# Side-chain changes in a nanobody against bacterial acyl-CoA-binding protein

Target, acyl-CoA-binding protein (ACBP): MVTDQEFQQAVSQSQQLSKRPSNEELLKLYALYKQATEGDVKGERPGGFDFKAMAKYGAWEEQKGKSAEQAKQEYVALVSGLQQRLG

Starting nanobody, numbered sequentially along the chain: QVQLQESGGGLVQAGGSLRLSCAASGSVEDILVVGWYRQAPGKEREQVAGIRSDGTIYYADSVKGRFTISRDNDTVYLQMNSLKPEDTAVYYCAAYEVLLTPNGDFREYWGQGTQVTVSS

Folding the sequences together gives this model.
């Protein structure tokens, strides 16, 4: 179980990595953050006009169904692994 | 930092074909999506096609079946077949880099554009 304090610390640490994570890792961090703080993805799937919105919606949608607690645990674990690999 | 260079535009008769290229340089591994846009005189810029780093491909309805987007290394191609006068526009290449922010912001990079003119 992760505390809210541990989660917020991981959010801060994710922004201080020495090297850039992969695109997939960045989208997963975004998606887990949204799932943890706002729950399941909301609104209509974006149309073909907005590649940025489509990528964000798709990533968040992949986390659908996770509890806030599970999403926070996965977020913290992902950041920890990134810190070990990327500093 | 990513730099984009378009090429392959020109004049072609209706029904013809052109192949546009978008060569990317710099921090190309950071690019999530490369997209093609076009803007005809007096019109708003519109999305044409895009290709994501995982291989996912997107097309506007107006070009489906006629245009094919593909990637080879750091160059993205737009094969344009069965061209119509309505396809006349400046075509722009754009690239999107995901930023590490809680809201999933993006940085955008744009090429200078290449003219495509389709005569009747």
């Amino acid at each position: 179980m992760v505390t809210d304090q541990e989660f917020q610390q991981a959010v801060s640490q994710s922004q201080q990595l020495s090297k850039r994570p992969s695109n997939e890792e960045l989208l997963k961090l975004y998606a887990l953050y949204k799932q943890a703080t706002e729950g399941d993805v909301k609104g209509e799937r974006p149309g073909g006009f907005d590649f940025k919105a489509m990528a964000k919606y798709g990533a968040w949608e992949e986390q659908k169904g996770k509890s806030a607690e599970q999403a926070k645990q996965e977020y913290v674990a992902l950041v920890s692994g990134l810190q070990q690999r990327l500093g | 930092q990513v730099q984009l260079q378009e090429s392959g535009g020109g004049l072609v008769q209706a029904g013809g074909s052109l192949r546009l290229s978008c060569a990317a340089s710099g921090s190309v591994e950071d690019i999530l999506v490369v997209g093609w846009y076009r803007q005809a005189p007096g019109k708003e810029r519109e999305q044409v096609a895009g290709i994501r780093s995982d291989g996912t491909i997107y097309y506007a309805d107006s070009v489906k079946g006629r245009f094919t987007i593909s990637r080879d290394n750091d160059t993205v191609y737009l094969q344009m077949n069965s061209l119509k006068p309505e396809d006349t526009a400046v075509y722009y290449c754009a690239a999107y880099e995901v930023l590490l922010t809680p809201n999933g912001d993006f940085r955008e990079y744009w090429g200078q554009g290449t003219q495509v003119t389709v005569s009747s």

Nothing here was measured: all structures and effects on binding are computed predictions.

## Variant 1

With p.Leu32Gln and p.Asn103Ser, the modelled interface deteriorates sharply. In the parent, the best design so far, CDR1's Leu32 rests against target Asn23 and Leu27, and CDR3's Asn103 makes a backbone hydrogen bond with target Lys56. The variant cannot be placed reliably, so its contacts offer no explanation.

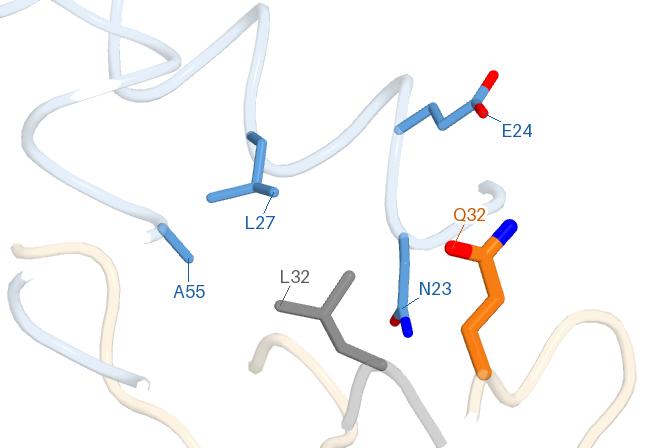
Close-up of p.Leu32Gln near target Asn23 and Leu27, with the old side chain gray, the new one orange and target residues blue. Only one of the repeated predictions is pictured each time, with dashes for its possible hydrogen bonds; the text goes by what most predictions agree on, which may be fewer bonds.

## Variant 2

Combining p.Pro102Ser and p.Asn103Leu gives a predicted loss. In CDR3, serine gives up proline's packing against target Gln15 and Tyr33, while leucine trades the Lys56 bond for contact with target Tyr30 and Tyr33. The binder's Asp30 also loses its backbone hydrogen bond with target Arg20. Proline's ring may both supply nonpolar surface and stiffen the loop.

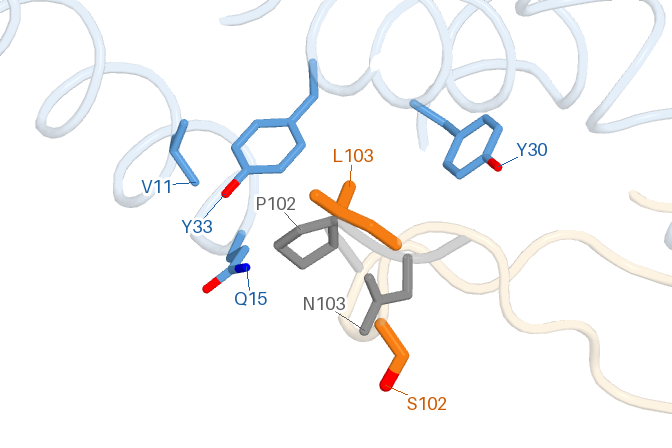
Changes p.Pro102Ser and p.Asn103Leu with target Gln15, Tyr30 and Tyr33.

## Variant 3

The pair p.Gly50Met and p.Gly104Tyr comes out behind in the prediction. Both glycines only graze the target. Now CDR2's Met50 meets target Phe51, and CDR3's Tyr104 lies against target Leu29 and Tyr30 and hydrogen-bonds to Tyr75. The binder's Asp30 again loses its backhone bond with Arg20, suggesting that the added bulk shifts the fit.

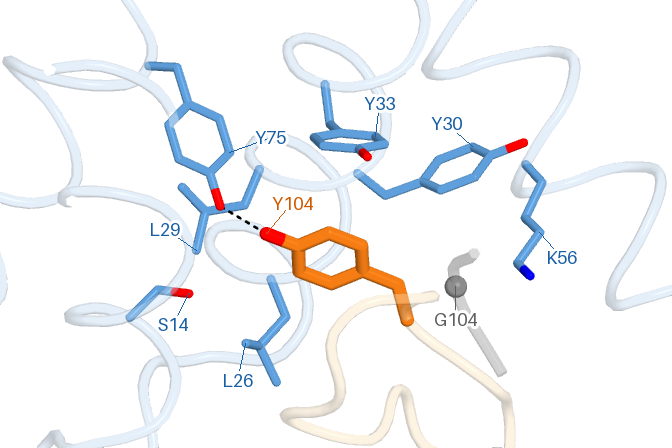
Change p.Gly104Tyr with target Leu29, Tyr30 and Tyr75.

## Variant 4

Changes p.Leu100Lys and p.Glu108Gly, both in CDR3, produce a predicted loss. Lysine keeps leucine's contacts with target Gln15 and Leu26, drops Ser14 and hydrogen-bonds to the Leu17 backbone. Glycine abolishes Glu108's salt bridge with target Lys52, a plausible cost.

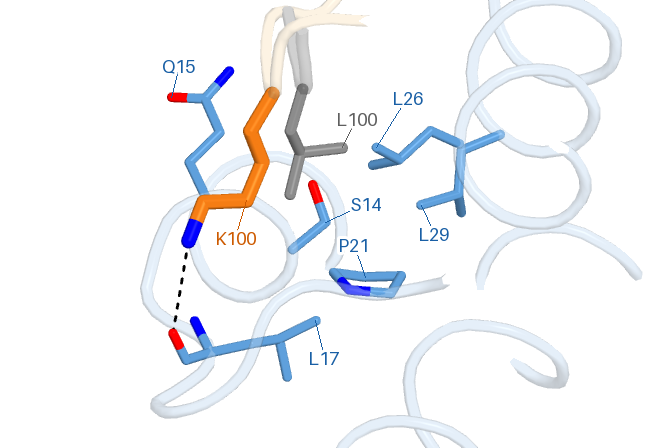
Change p.Leu100Lys with target Gln15, Leu17 and Leu26.

## Variant 5

Under p.Leu32Gln and p.Pro102Met, the modelled interface deteriorates. Methionine keeps target Tyr33 and exchanges Gln15 for Val11. Gln32 finds no stable partner, and the neighbouring CDR1 backbone bonds with target Arg20 and Asn23 disappear. A polar amide probably suits target Leu27 less well than leucine does.

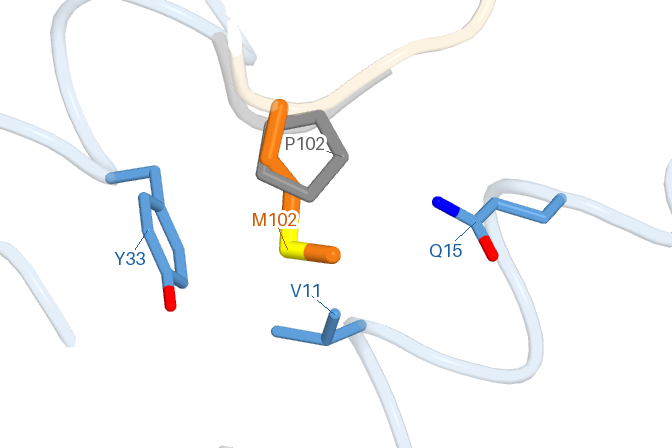
Change p.Pro102Met with target Val11, Gln15 and Tyr33.

## Variant 6

Together, p.Gly104Arg and p.Phe106Ile bring a large predicted loss. In CDR3, isoleucine retains phenylalanine's contacts with target Lys52 and Lys56. Arginine hydrogen-bonds to target Ser14 but lies against Leu26, Leu29 and Tyr30, largely nonpolar surroundings that may suit its charge poorly. The binder's Asp30 loses its backbone bond with Arg20.

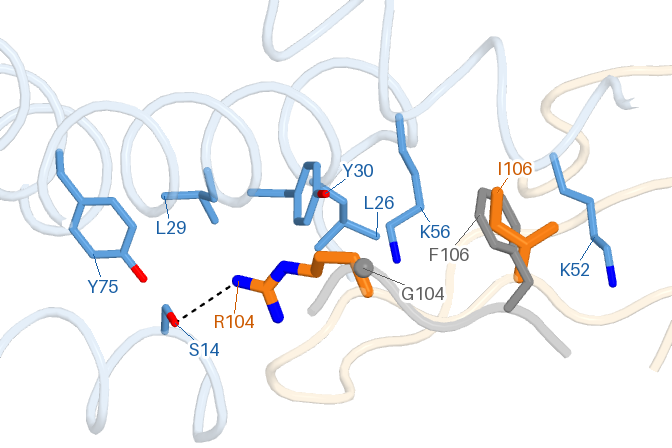
Changes p.Gly104Arg and p.Phe106Ile with target Leu26, Leu29, Lys52 and Lys56.

## Variant 7

With p.Ile31Leu and p.Ser53Tyr, the prediction is essentially unchanged, and the parent stays. CDR1 position 31 keeps its backbone bond with target Asn23, which needs no particular side chain. In CDR2, tyrosine leans against Asn23 where serine hardly reached, without evident benefit.

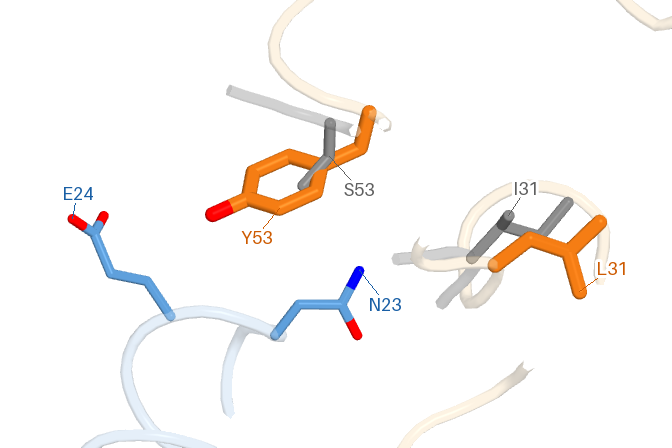
Changes p.Ile31Leu and p.Ser53Tyr with target Asn23 and Glu24.

## Variant 8

The variant carrying p.Tyr58Lys and p.Phe106His falls behind in the prediction. In CDR2, lysine keeps tyrosine's contacts with target Phe51 and Met54 and adds Phe49, though a charged chain is probably a poorer partner for these hydrophobic residues. His106 no longer reaches target Lys56, and the binder's framework Tyr37 loses Phe51.

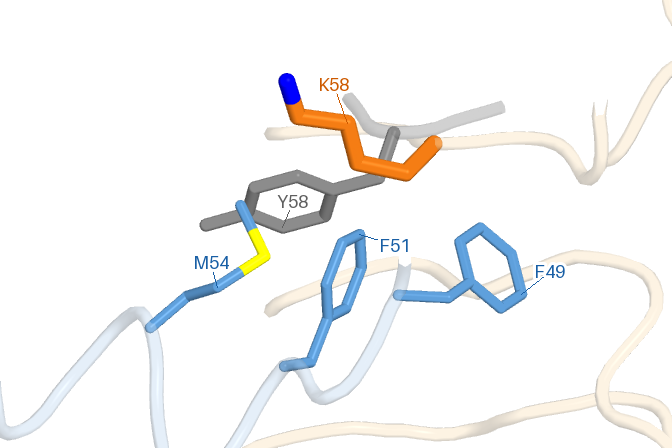
Change p.Tyr58Lys with target Phe49, Phe51 and Met54.

## Variant 9

Changes p.Ser53Asp and p.Leu100Phe leave the prediction about level, and neither is kept. Aspartate gains a hydrogen bond to target Asn23. Phenylalanine holds target Leu26 but swaps Ser14 and Gln15 for Arg20 and Pro21, apparently exchanging one serviceable surface for another.

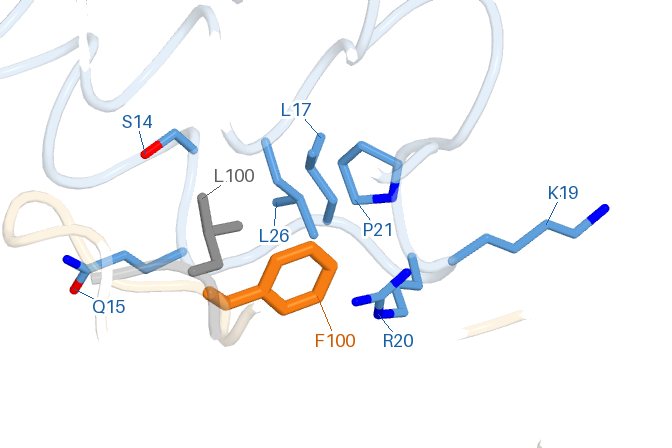
Change p.Leu100Phe with target Arg20, Pro21 and Leu26.

## Variant 10

A large predicted loss follows p.Val98Ala and p.Leu100Tyr. In CDR3, alanine keeps the backbone bond with target Arg20 and the contact with Leu26, but loses Leu27. Tyrosine leaves target Ser14 and Gln15 for Pro21, and the binder's Asp30 loses its backbone bond. Since phenylalanine at 100 appeared tolerable, the shortened side chain at 98 is suspect, although tyrosine's hydroxyl may contribute.

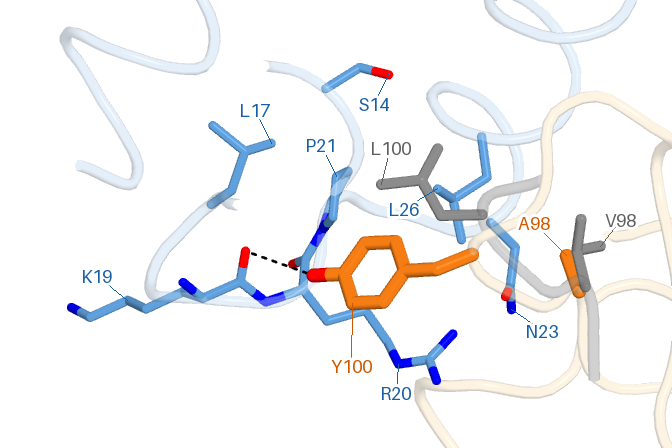
Changes p.Val98Ala and p.Leu100Tyr with target Arg20, Pro21 and Leu26.

## Variant 11

With p.Asp30Tyr and p.Phe106Thr, the design comes out behind in the prediction. Tyrosine still touches target Arg20 but lacks aspartate's salt bridge and backbone bond. Threonine reaches only target Lys52, probably being too small to cover the hydrocarbon stem of Lys56 as well.

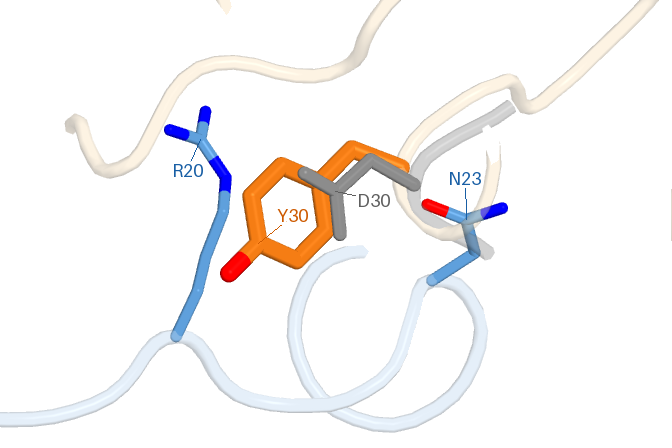
Change p.Asp30Tyr with target Arg20 and Asn23.

## Variant 12

On introducing p.Asp30Ser and p.Val98Leu, the modelled interface improves, and this variant becomes the parent. Serine gives up the salt bridge with target Arg20 but preserves the packing and backbone bond. Leucine keeps valine's partners and may fill the space against target Leu26 and Leu27 more fully. The binder's Ser53 and Gly104 gain hydrogen bonds with target Asn23 and Lys56, respectively.

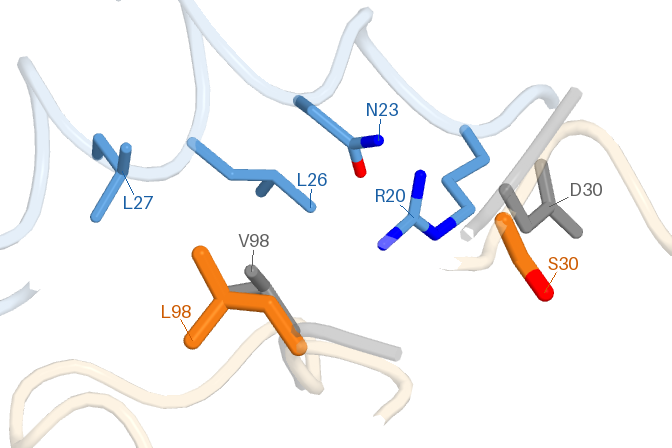
Changes p.Asp30Ser and p.Val98Leu with target Arg20, Leu26 and Leu27.

## Variant 13

The pair p.Leu98Ile and p.Pro102Ser yields a predicted loss. Isoleucine retains leucine's contacts and adds target Asn23. Serine largely surrenders proline's hold on target Val11, Gln15 and Tyr33, making it the likelier cause, as in variant 2.

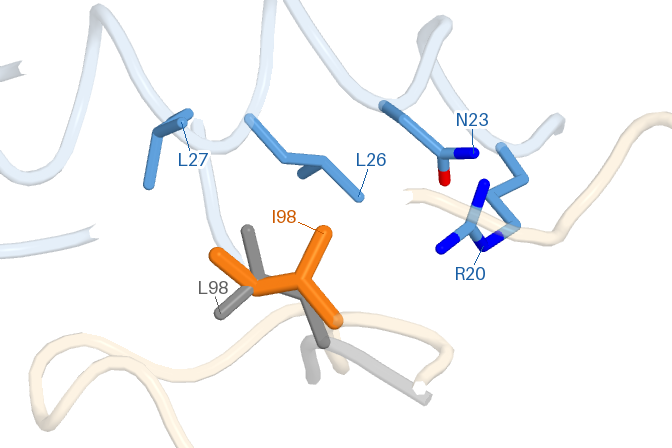
Change p.Leu98Ile with target Asn23, Leu26 and Leu27.

## Variant 14

Changes p.Val33Ile and p.Tyr96Phe come out ahead in the prediction and are carried forward. Their partners are unchanged: target Phe51 for CDR1's Ile33 and Lys52 for CDR3's Phe96. An added carbon and a removed hydroxyl may make this region a better nonpolar match. Framework Gln47 also settles against target Asp50 and Phe51.

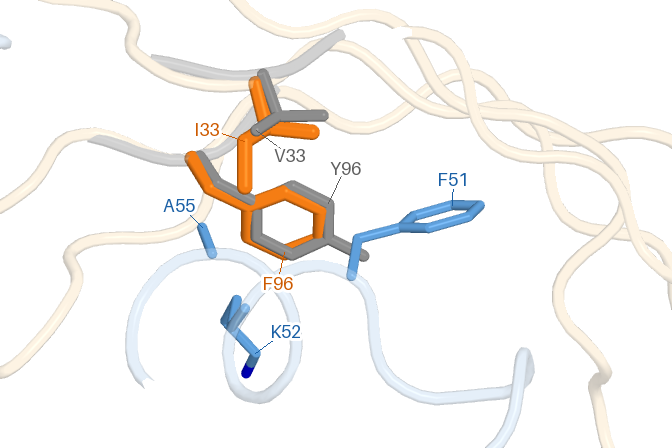
Changes p.Val33Ile and p.Tyr96Phe with target Phe51 and Lys52.

## Variant 15

With p.Glu97Val and p.Leu100Gln comes a predicted gain, making this the new parent. CDR3's Glu97, initially salt-bridged to target Arg20, by now only brushes it, as does valine. Glutamine gives up leucine's packing against target Ser14, Gln15 and Leu26, keeps Pro21 and hydrogen-bonds to the Ser14 backbone. That bond may repay the lost packing, though neither change is tested alone.

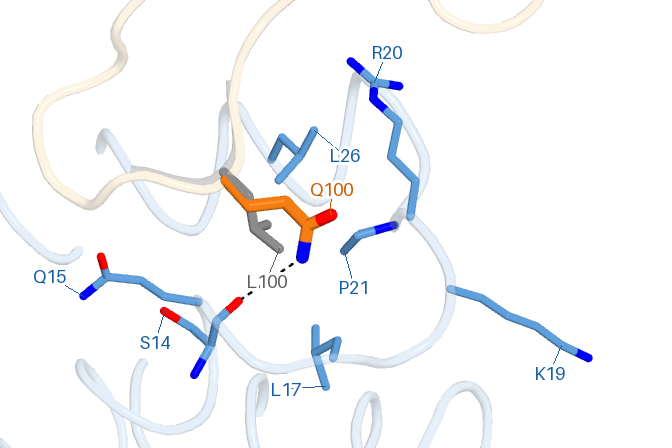
Change p.Leu100Gln with target Ser14, Pro21 and Leu26.

## Variant 16

After p.Ser30Gly and p.Leu32Asp, the modelled interface deteriorates. Glycine keeps the backbone bond with target Arg20 but loses the packing. Aspartate touches target Asn23 but not Leu27, a poor partner for a carboxylate. A salt bridge between the binder's Arg52 and target Glu24 also disappears.

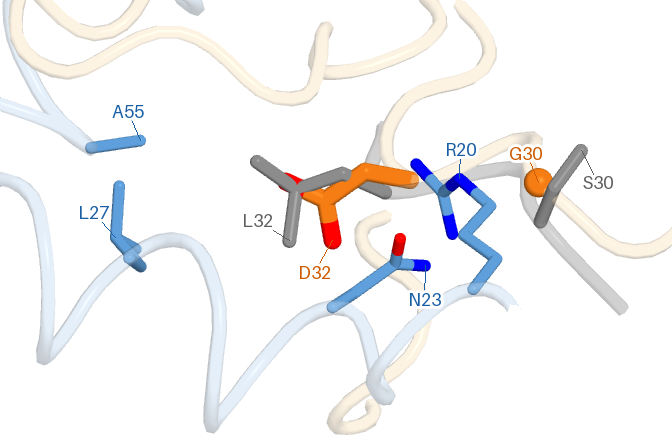
Changes p.Ser30Gly and p.Leu32Asp with target Arg20, Asn23 and Leu27.

## The resulting design

Variant 15 is the best overall, far ahead of the start in the prediction and with a confidently modelled interface. It carries p.Asp30Ser, p.Val33Ile, p.Tyr96Phe, p.Glu97Val, p.Val98Leu and p.Leu100Gln.

Final sequence: QVQLQESGGGLVQAGGSLRLSCAASGSVESILIVGWYRQAPGKEREQVAGIRSDGTIYYADSVKGRFTISRDNDTVYLQMNSLKPEDTAVYYCAAFVLLQTPNGDFREYWGQGTQVTVSS

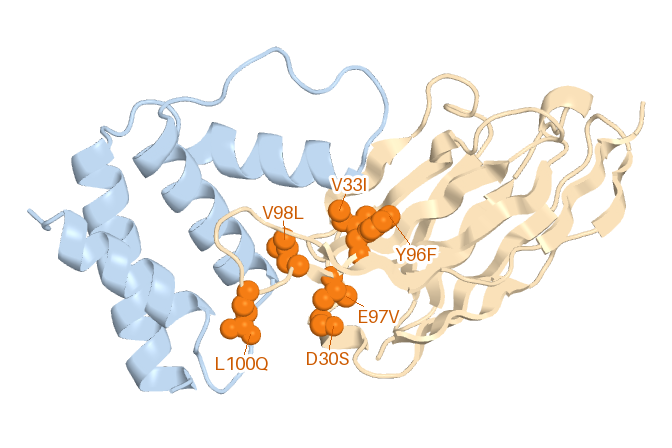
The final complex, with the target pale blue, the binder pale orange and side chains differing from the start as orange spheres.

## What the predictions favor

Because the changes come in pairs, preferences at individual positions are inferences. The predictions favor leucines at binder positions 32 and 98 over the target's Leu26–Leu27 patch, and Ile33, Tyr37 and Tyr58 around target Phe51. Binder Phe96 and Phe106 cover the target's lysines, Pro102 meets Val11, Gln15 and Tyr33, and Gln47 bonds to the backbone around Asp50.

Among polar contacts, they favor backbone bonds from binder positions 30 and 98 to target Arg20, a small polar residue at 30, and glutamine at 100 for the Ser14 backbone. Salt bridges to Arg20 appear dispensable, while the one between binder Glu108 and target Lys52 persists.

The predictions argue against polar residues at binder position 32, alanine at 98, lysine at 58, bulk at 104, and replacing Pro102 or Phe106. Extra contacts alone are no assurance of a better modelled fit to this target.